# Fitting an antibody to a bacterial FAD synthase middle domain-containing protein

An arginine in a loop marks this site on a bacterial FAD synthase middle domain-containing protein. The binder is an antibody Fv. All structures and binding effects here are computed, not measured.

Target sequence: MYIFPGVPEIFRQKFDAIKERFREQPYHLRSVFVRIGEGTLADFLNDLLKNYPLLLLGSYPEFSNPDYKVKVTLESKDGGYLERALTELVARLPRDAVVRIE

Starting design: VH: EVQLLESGGGVVQPGGSLRLSCAASGFTISSADMNWVRQAPGRGLEWVSAIDHNPDYTYYADSVKGRFTISRDNSKNTLYLQMNSLRAEDTAVYYCAKDYTIVTPYFKGHYIEYWGQGTLVTVSS VL: DIVMTQSPLSLPVTPGEPASISCRSSQSLLLSKFKNALDWYLQKPGQSPQLLIYLASKRFSGVPDRFSGSGSGTDFTLKISRVEAEDVGVYYCMQLYPSPLTFGQGTRLEIK

Computed backbone of the complex, before any changes:
């Protein structure tokens, strides 16, 4: 985007600040696709949140896909925190439960 | 050095029961996933059962479900296979096997890294 | 259940020549990019099985570099660049995901 000649410096600074407010720091997002149901999964997710209270978790059941039953989303502004939480969840799940990780 | 030593095999009549033991050394059995795999005489390998660690989930082949129970005693560092309602097709050498679990942010994987010497179970009238 | 199909079932080889064993699964074994839930084992005469290759392509500790694994998804290959006398035995592929865990039928490698 070009700024026309003659735009005061202070006005350009305000425009830049407005752009930055619309660019929140991105949340890091990871997904775990599992073949166990939400009822079984709930204890694992609740235990995870006790250790990672700042983690954002989503649980999205899938009723028409034969390959997995639930998509779990993990989000955080801290990528290292997210990867530690993800690794802990995957480690505690039964061997047959994890279909894939994205 | 990891060693697995199976025992408790023998000759038993159909419908009978037998308990196999696998004494582990060189690692703590509570820290590993464990498997039983069998091999009928002159035949290929067939997976029988597995037990995960923490939590101790158990898994069974359909051919043994409801008849066999895998367990471990951490104080004795020993894996067990309780076999009930034995059938002629259960005749095999039974191997204890140590699993290794790979957990990364991208995948969870397994491989069987160590095997015992096997113990023979013969189910015969 | 995932069916594992090996070929050939019998493999006579002249010492020093290469050997190749195929394993096909009825479903994809892909865990992530370049990671497949597949092991290769060798059972030498009178011995228990021993791990050669894990994750389809990774050599286990102490396995000679003449052994290599390749493939992805449903088609996998074990290669021996130069067969030696101690390589005699039965080779099995195994899928380790999901349960029930299943083996191929085995490939008997013999010196001709």

The prefixes H: and L: mark the binder's heavy and light chains, each numbered sequentially, and unprefixed residues belong to the target. Initially, Arg95 forms salt bridges with H:Asp33, H:Asp52 and H:Asp99, while CDR-H3 rests against the helix carrying Val90. Each mutant is made from, and compared with, the best design so far, called the template.

## The Arg95 loop and its neighbours

Problem: What happens when H:p.Tyr57Phe in CDR-H2 accompanies L:p.Tyr97Leu in CDR-L3?

Solution: The modelled interface improves, and this mutant becomes the template. H:Phe57 retains the tyrosine's packing against Phe44 and Pro94 and adds Thr40, plausibly suiting this largely nonpolar patch. L:Leu97 gives up hydrogen bonds to Arg35 and the Val99 backbone, while neighbouring L:Pro98 gains contact with Asp96. Neither replacement can be credited alone.

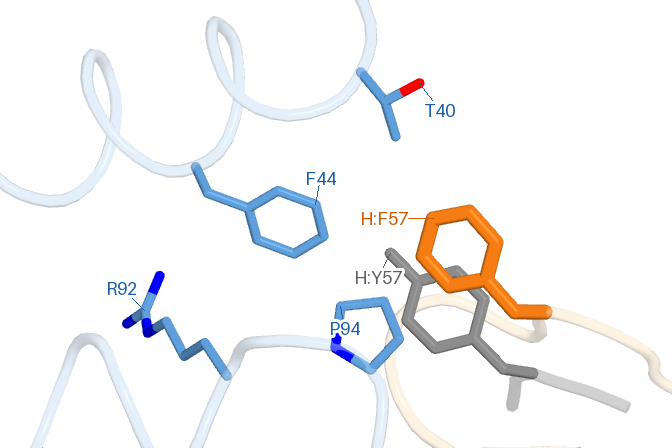
H:p.Tyr57Phe beside Thr40, Phe44, Arg92 and Pro94, with the old side chain gray, the new one orange and target residues blue. Here and below, any dashes link polar atoms that lie close in one sampled model; only those that persist from model to model count as bonds in the text.

Problem: How do H:p.Asp52Asn in CDR-H2 and H:p.His110Asn in CDR-H3 fare together?

Solution: Predicted affinity is lower. In the template, H:Asp52 forms a salt bridge with Arg95 and hydrogen-bonds its backbone, and H:His110 lies against it. Both asparagines merely graze it. Lost charge pairing is a likely cause, though lost packing may contribute.

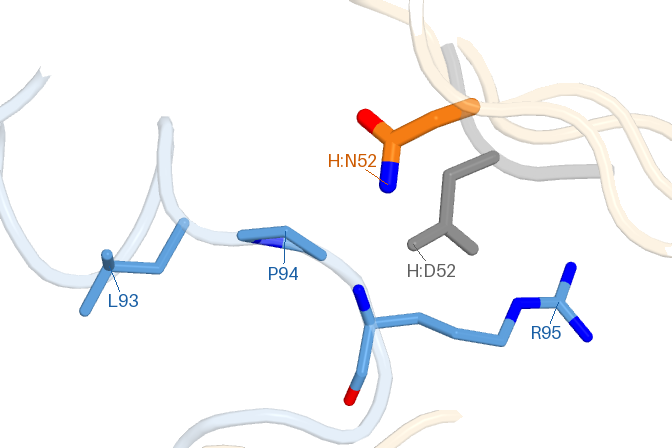
H:p.Asp52Asn near Leu93, Pro94 and Arg95.

## CDR-H3 beside Arg30 and Glu83

Problem: What does H:p.Pro105Gly do?

Solution: The modelled interaction gets weaker. Glycine preserves the backbone hydrogen bond to Arg30 but has no ring to rest on Glu83. It may also loosen a loop that proline restrains.

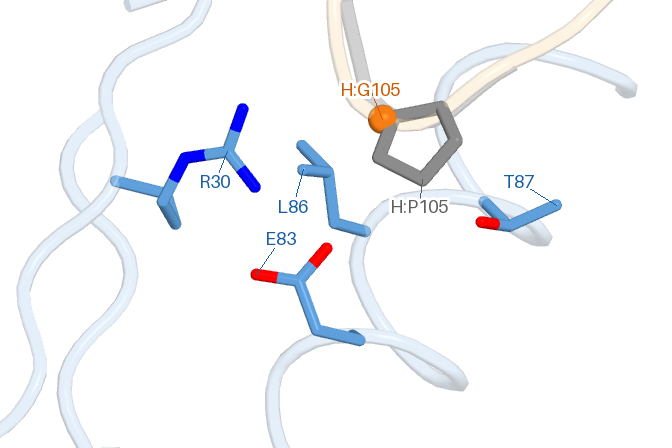
H:p.Pro105Gly with Arg30, Glu83, Leu86 and Thr87.

Problem: What follows from removing a hydroxyl with H:p.Tyr106Phe?

Solution: This mutant is inferior by the score. Tyrosine only brushes Arg30, Glu83 and Ile101, and phenylalanine no longer reaches Glu83. Such marginal contacts do not clearly explain the result.

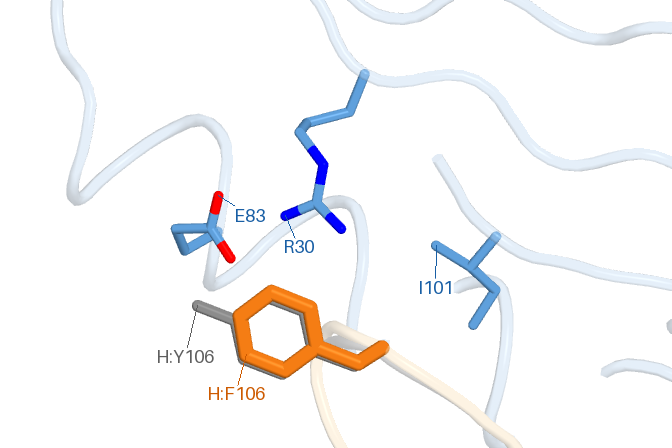
H:p.Tyr106Phe near Arg30, Glu83 and Ile101.

## Along CDR-H2

Problem: How does the design respond to H:p.His53Lys?

Solution: Predicted affinity is higher, and the lysine is carried into the template. Neither residue touches the target steadily. Elsewhere, packing against Arg95 passes from H:Asp52 to H:Asp33, and contacts with Phe44 and the Ala91 backbone are lost. The benefit is presumably indirect, since the contacts offer no clear reason.

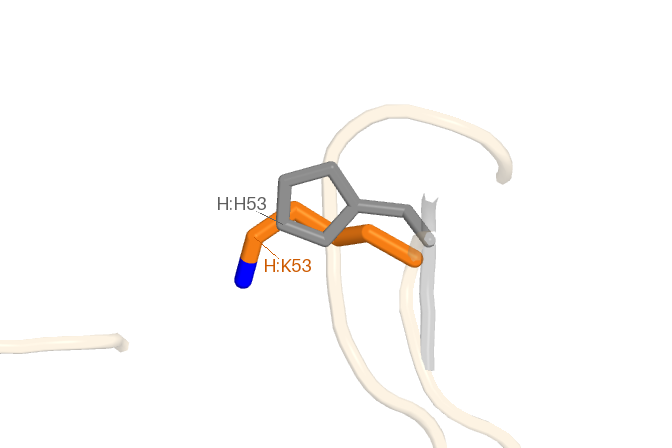
H:p.His53Lys, with no target residue close enough to draw.

Problem: What is the effect of H:p.Tyr59Ser?

Solution: The modelled interface deteriorates. Tyrosine leans on Asp96, which the short serine scarcely reaches. Both carry a hydroxyl, so the ring's reach and surface probably matter.

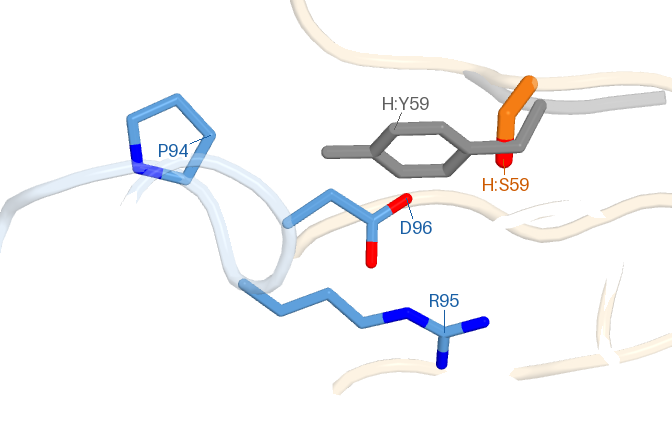
H:p.Tyr59Ser beside Pro94, Arg95 and Asp96.

## The pocket around Arg95 and Asp96

Problem: What comes of H:p.Asp33Ser in CDR-H1?

Solution: Predicted affinity is about the same, and the template stays. The aspartate packs against Arg95, whereas serine hardly meets it. This contact seems dispensable, perhaps because H:Asp99 still supplies a countercharge.

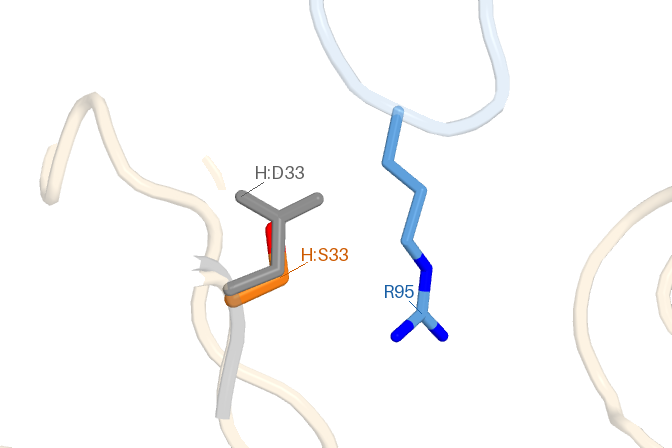
H:p.Asp33Ser next to Arg95.

Problem: How does pairing H:p.His110Arg with L:p.Leu101Ile in CDR-L3 turn out?

Solution: The mutant is roughly level by the score and is not kept. H:Arg110 trades histidine's packing on Arg95 for a hydrogen bond to its backbone and a salt bridge with Asp96. It also brings positive charge close to Arg95, which may cancel those gains. Both side chains at L:101 only skim Arg95.

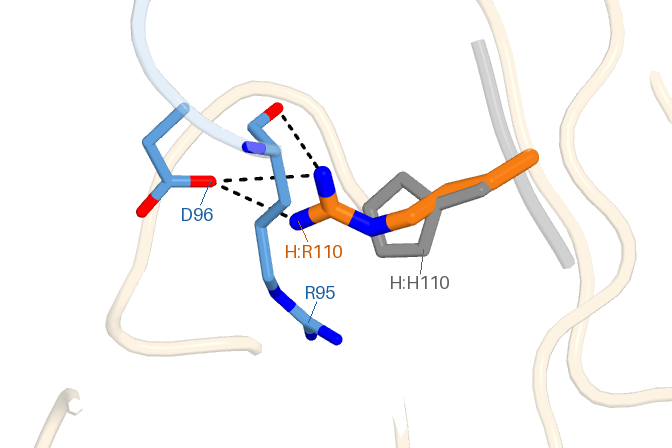
H:p.His110Arg with Arg95 and Asp96.

Problem: What does L:p.Pro98Tyr in CDR-L3 bring?

Solution: The modelled interaction is essentially unchanged, so proline stays. Tyrosine keeps the contact with Arg35 but drops that with Asp96. Around Arg95, a salt bridge from H:Asp33 appears and a hydrogen bond from H:Asn35 disappears, possibly an even exchange.

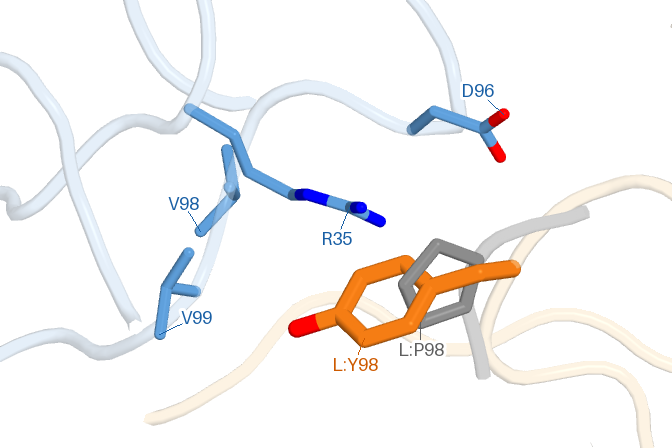
L:p.Pro98Tyr among Arg35, Asp96, Val98 and Val99.

Problem: What happens when H:p.Asp99Glu lengthens an acid in CDR-H3?

Solution: Predicted affinity hardly moves, and the template stands. Glutamate maintains the salt bridge with Arg95 and adds packing, while H:Asn35 loses its hydrogen bond. Either acid apparently serves here.

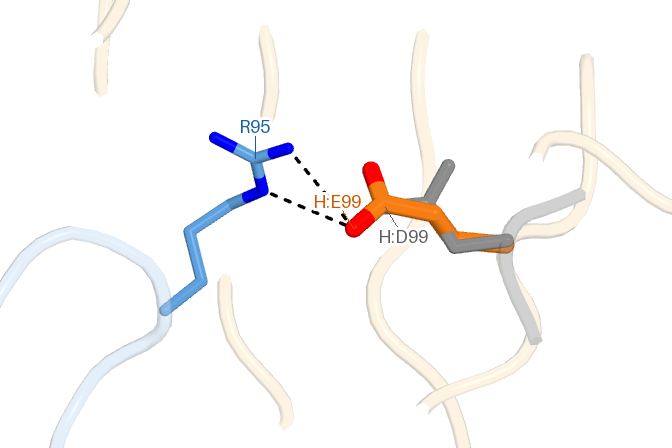
H:p.Asp99Glu beside Arg95.

Problem: What results from H:p.Asn35Phe in CDR-H1 plus H:p.Ala50Arg in CDR-H2?

Solution: The modelled interface deteriorates sharply. Phenylalanine cannot supply asparagine's hydrogen bond to Arg95. H:Arg50 reaches Asp96 for a salt bridge, but presses a like charge against Arg95, which alanine only grazes. H:Asp52 also loses its hold on the loop. Crowding and repulsion are plausible causes, although the two replacements cannot be separated.

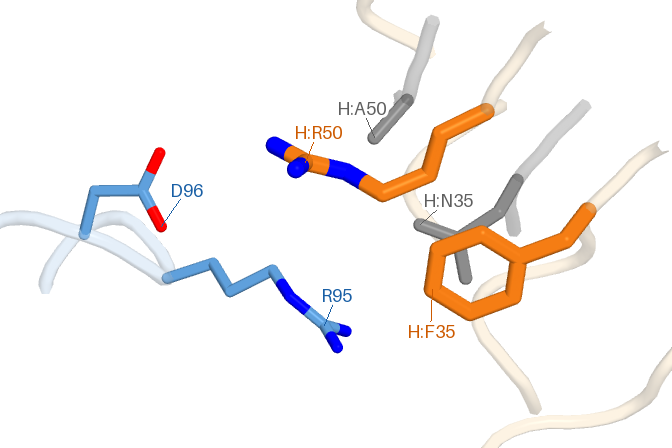
H:p.Ala50Arg and H:p.Asn35Phe with Arg95 and Asp96.

Problem: Back in CDR-L3, how does L:p.Pro98Ile compare?

Solution: By the score it is a near tie, and the template is retained. Like tyrosine, isoleucine holds Arg35 and releases Asp96, with the same shifts around Arg95. The position seems to accept quite different shapes.

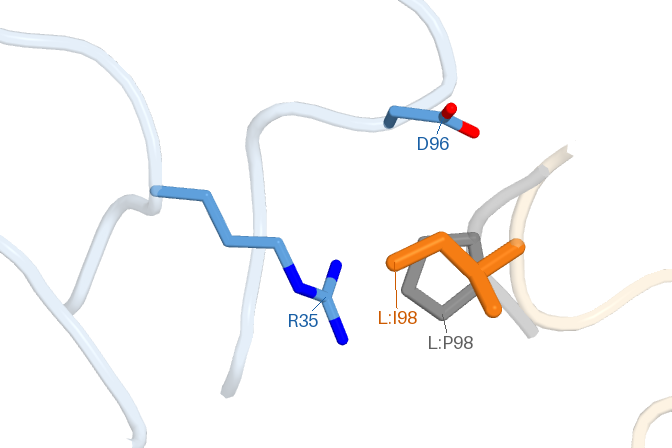
L:p.Pro98Ile near Arg35 and Asp96.

## The flanks of the pocket

Problem: What do H:p.Asn54Ile in CDR-H2 and H:p.Phe107Met in CDR-H3 do together?

Solution: The modelled interaction gets weaker. H:Ile54 nestles against Phe44, Leu93 and Pro94, where asparagine only brushes Phe44, and H:107 stays in marginal contact with Ile101. The contacts leave the loss unexplained, a reminder that extra packing guarantees nothing.

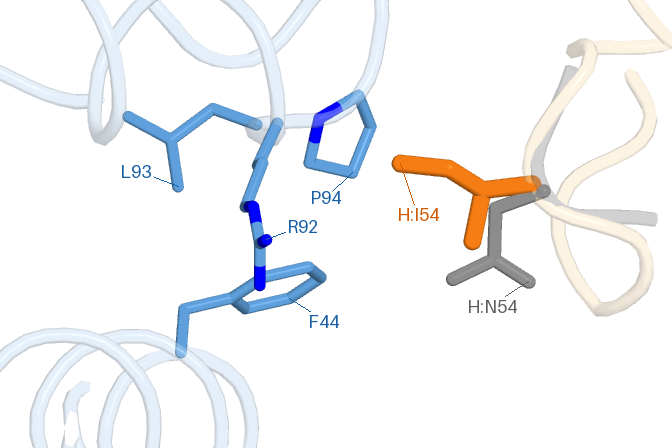
H:p.Asn54Ile beside Phe44, Arg92, Leu93 and Pro94.

Problem: What is the consequence of L:p.Ser99Arg in CDR-L3?

Solution: Predicted affinity is much lower. Serine hydrogen-bonds to Arg95 and Asp96, also engaging the latter through its own backbone. Arginine forfeits these bonds and sets a positive charge beside Arg95. Heavy-chain contacts with the loop vanish too, suggesting that the wider pocket is disturbed.

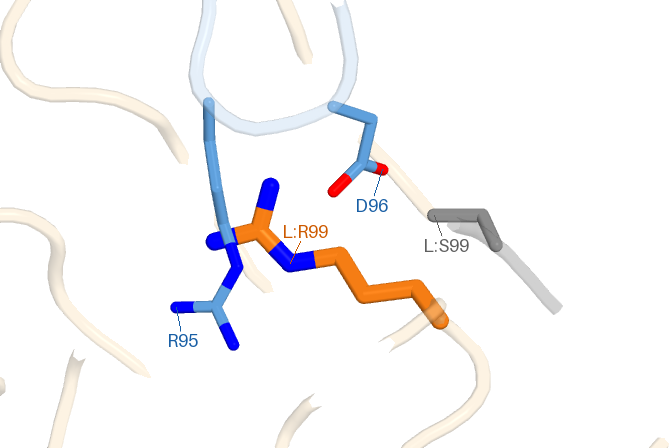
L:p.Ser99Arg with Arg95 and Asp96.

Problem: How does H:p.Tyr106Glu in CDR-H3 fare alongside L:p.Ser99Thr?

Solution: This mutant is far inferior by the score. Threonine keeps the hydrogen bonds to Asp96 but not the one to Arg95, and H:Asn35 loses its bond too, although H:Asp52 gains a salt bridge. H:Glu106, like phenylalanine earlier, loses the faint touch on Glu83, and its charge may be unwelcome near that acid. Either replacement, or both, could be responsible.

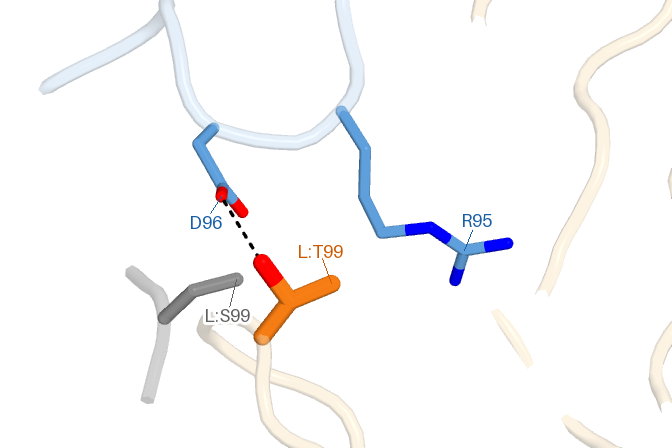
L:p.Ser99Thr next to Arg95 and Asp96.

## CDR-H3 between helix and strand

Problem: What happens with H:p.Lys108Glu and, in CDR-L3, L:p.Leu97Met?

Solution: The modelled interaction gets much weaker, and the mutant cannot be placed reliably, so its contacts are unknown. In the template, H:Lys108 hydrogen-bonds to the backbone of Val90 and Leu93 and lies against Val90 and Val98, while L:Leu97 just grazes Asp96. Carbonyls at a helix end suit a positive donor, making the charge reversal the likelier cause, though it is not tested alone.

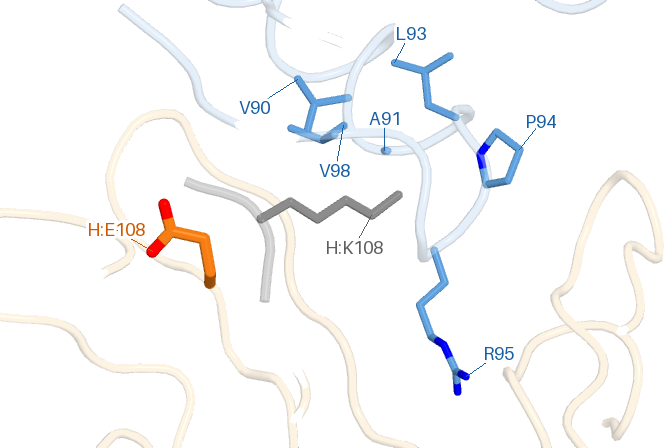
H:p.Lys108Glu laid onto the template's pose, near Val90, Ala91, Leu93 and Val98.

Problem: What does exchanging a hydroxyl for a methyl in H:p.Thr104Val do?

Solution: The modelled interface deteriorates greatly. Threonine only skims Ile101, and valine makes no steady contact. However, neighbouring H:Pro105 loses both its hydrogen bond to Arg30 and its packing on Glu83, so the hydroxyl may help shape the loop.

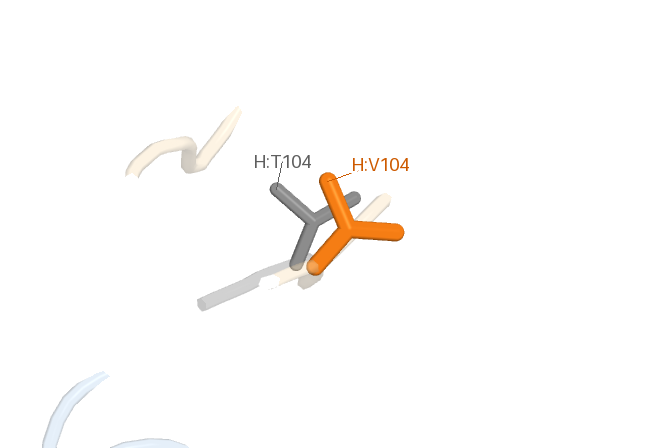
H:p.Thr104Val, with no target residue near enough to show.

## The whole interface

The best design carries H:p.Tyr57Phe, L:p.Tyr97Leu and H:p.His53Lys. It is far superior to the start by the score, and its interface is predicted with confidence.

Final design: VH: EVQLLESGGGVVQPGGSLRLSCAASGFTISSADMNWVRQAPGRGLEWVSAIDKNPDFTYYADSVKGRFTISRDNSKNTLYLQMNSLRAEDTAVYYCAKDYTIVTPYFKGHYIEYWGQGTLVTVSS VL: DIVMTQSPLSLPVTPGEPASISCRSSQSLLLSKFKNALDWYLQKPGQSPQLLIYLASKRFSGVPDRFSGSGSGTDFTLKISRVEAEDVGVYYCMQLLPSPLTFGQGTRLEIK

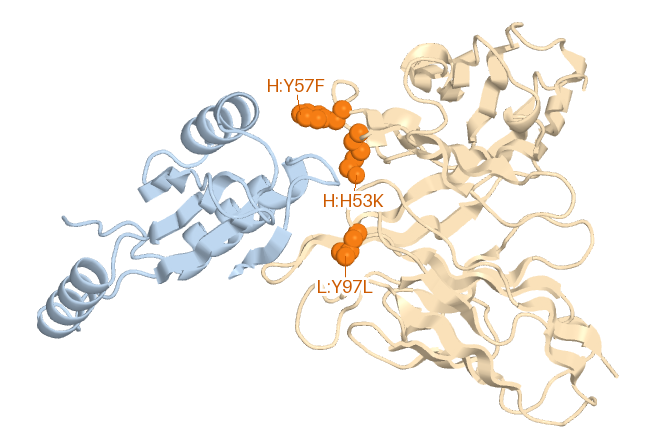
The final complex, with the target pale blue, the binder pale orange and side chains that differ from the start as orange spheres.

The predictions favor a polar, acidic pocket for Arg95: aspartate or glutamate at H:99, supported by H:Asp52, H:Asn35 and a small L:Ser99 that also bonds to Asp96. Around it, they favor aromatic rings at H:57 for Phe44 and Pro94 and at H:59 for Asp96, plus lysine at H:53, off the contact surface. In CDR-H3, nonpolar H:Val103 and positive H:Lys108 meet the helix, while H:Thr104, H:Pro105 and H:Tyr106 are best preserved.

H:33 and L:98 tolerate the replacements tried. The predictions argue against bulky or positive residues crowding Arg95 from H:35, H:50 or L:99, probably against an acid at H:108, and against assuming that a loop residue with little target contact is free to change.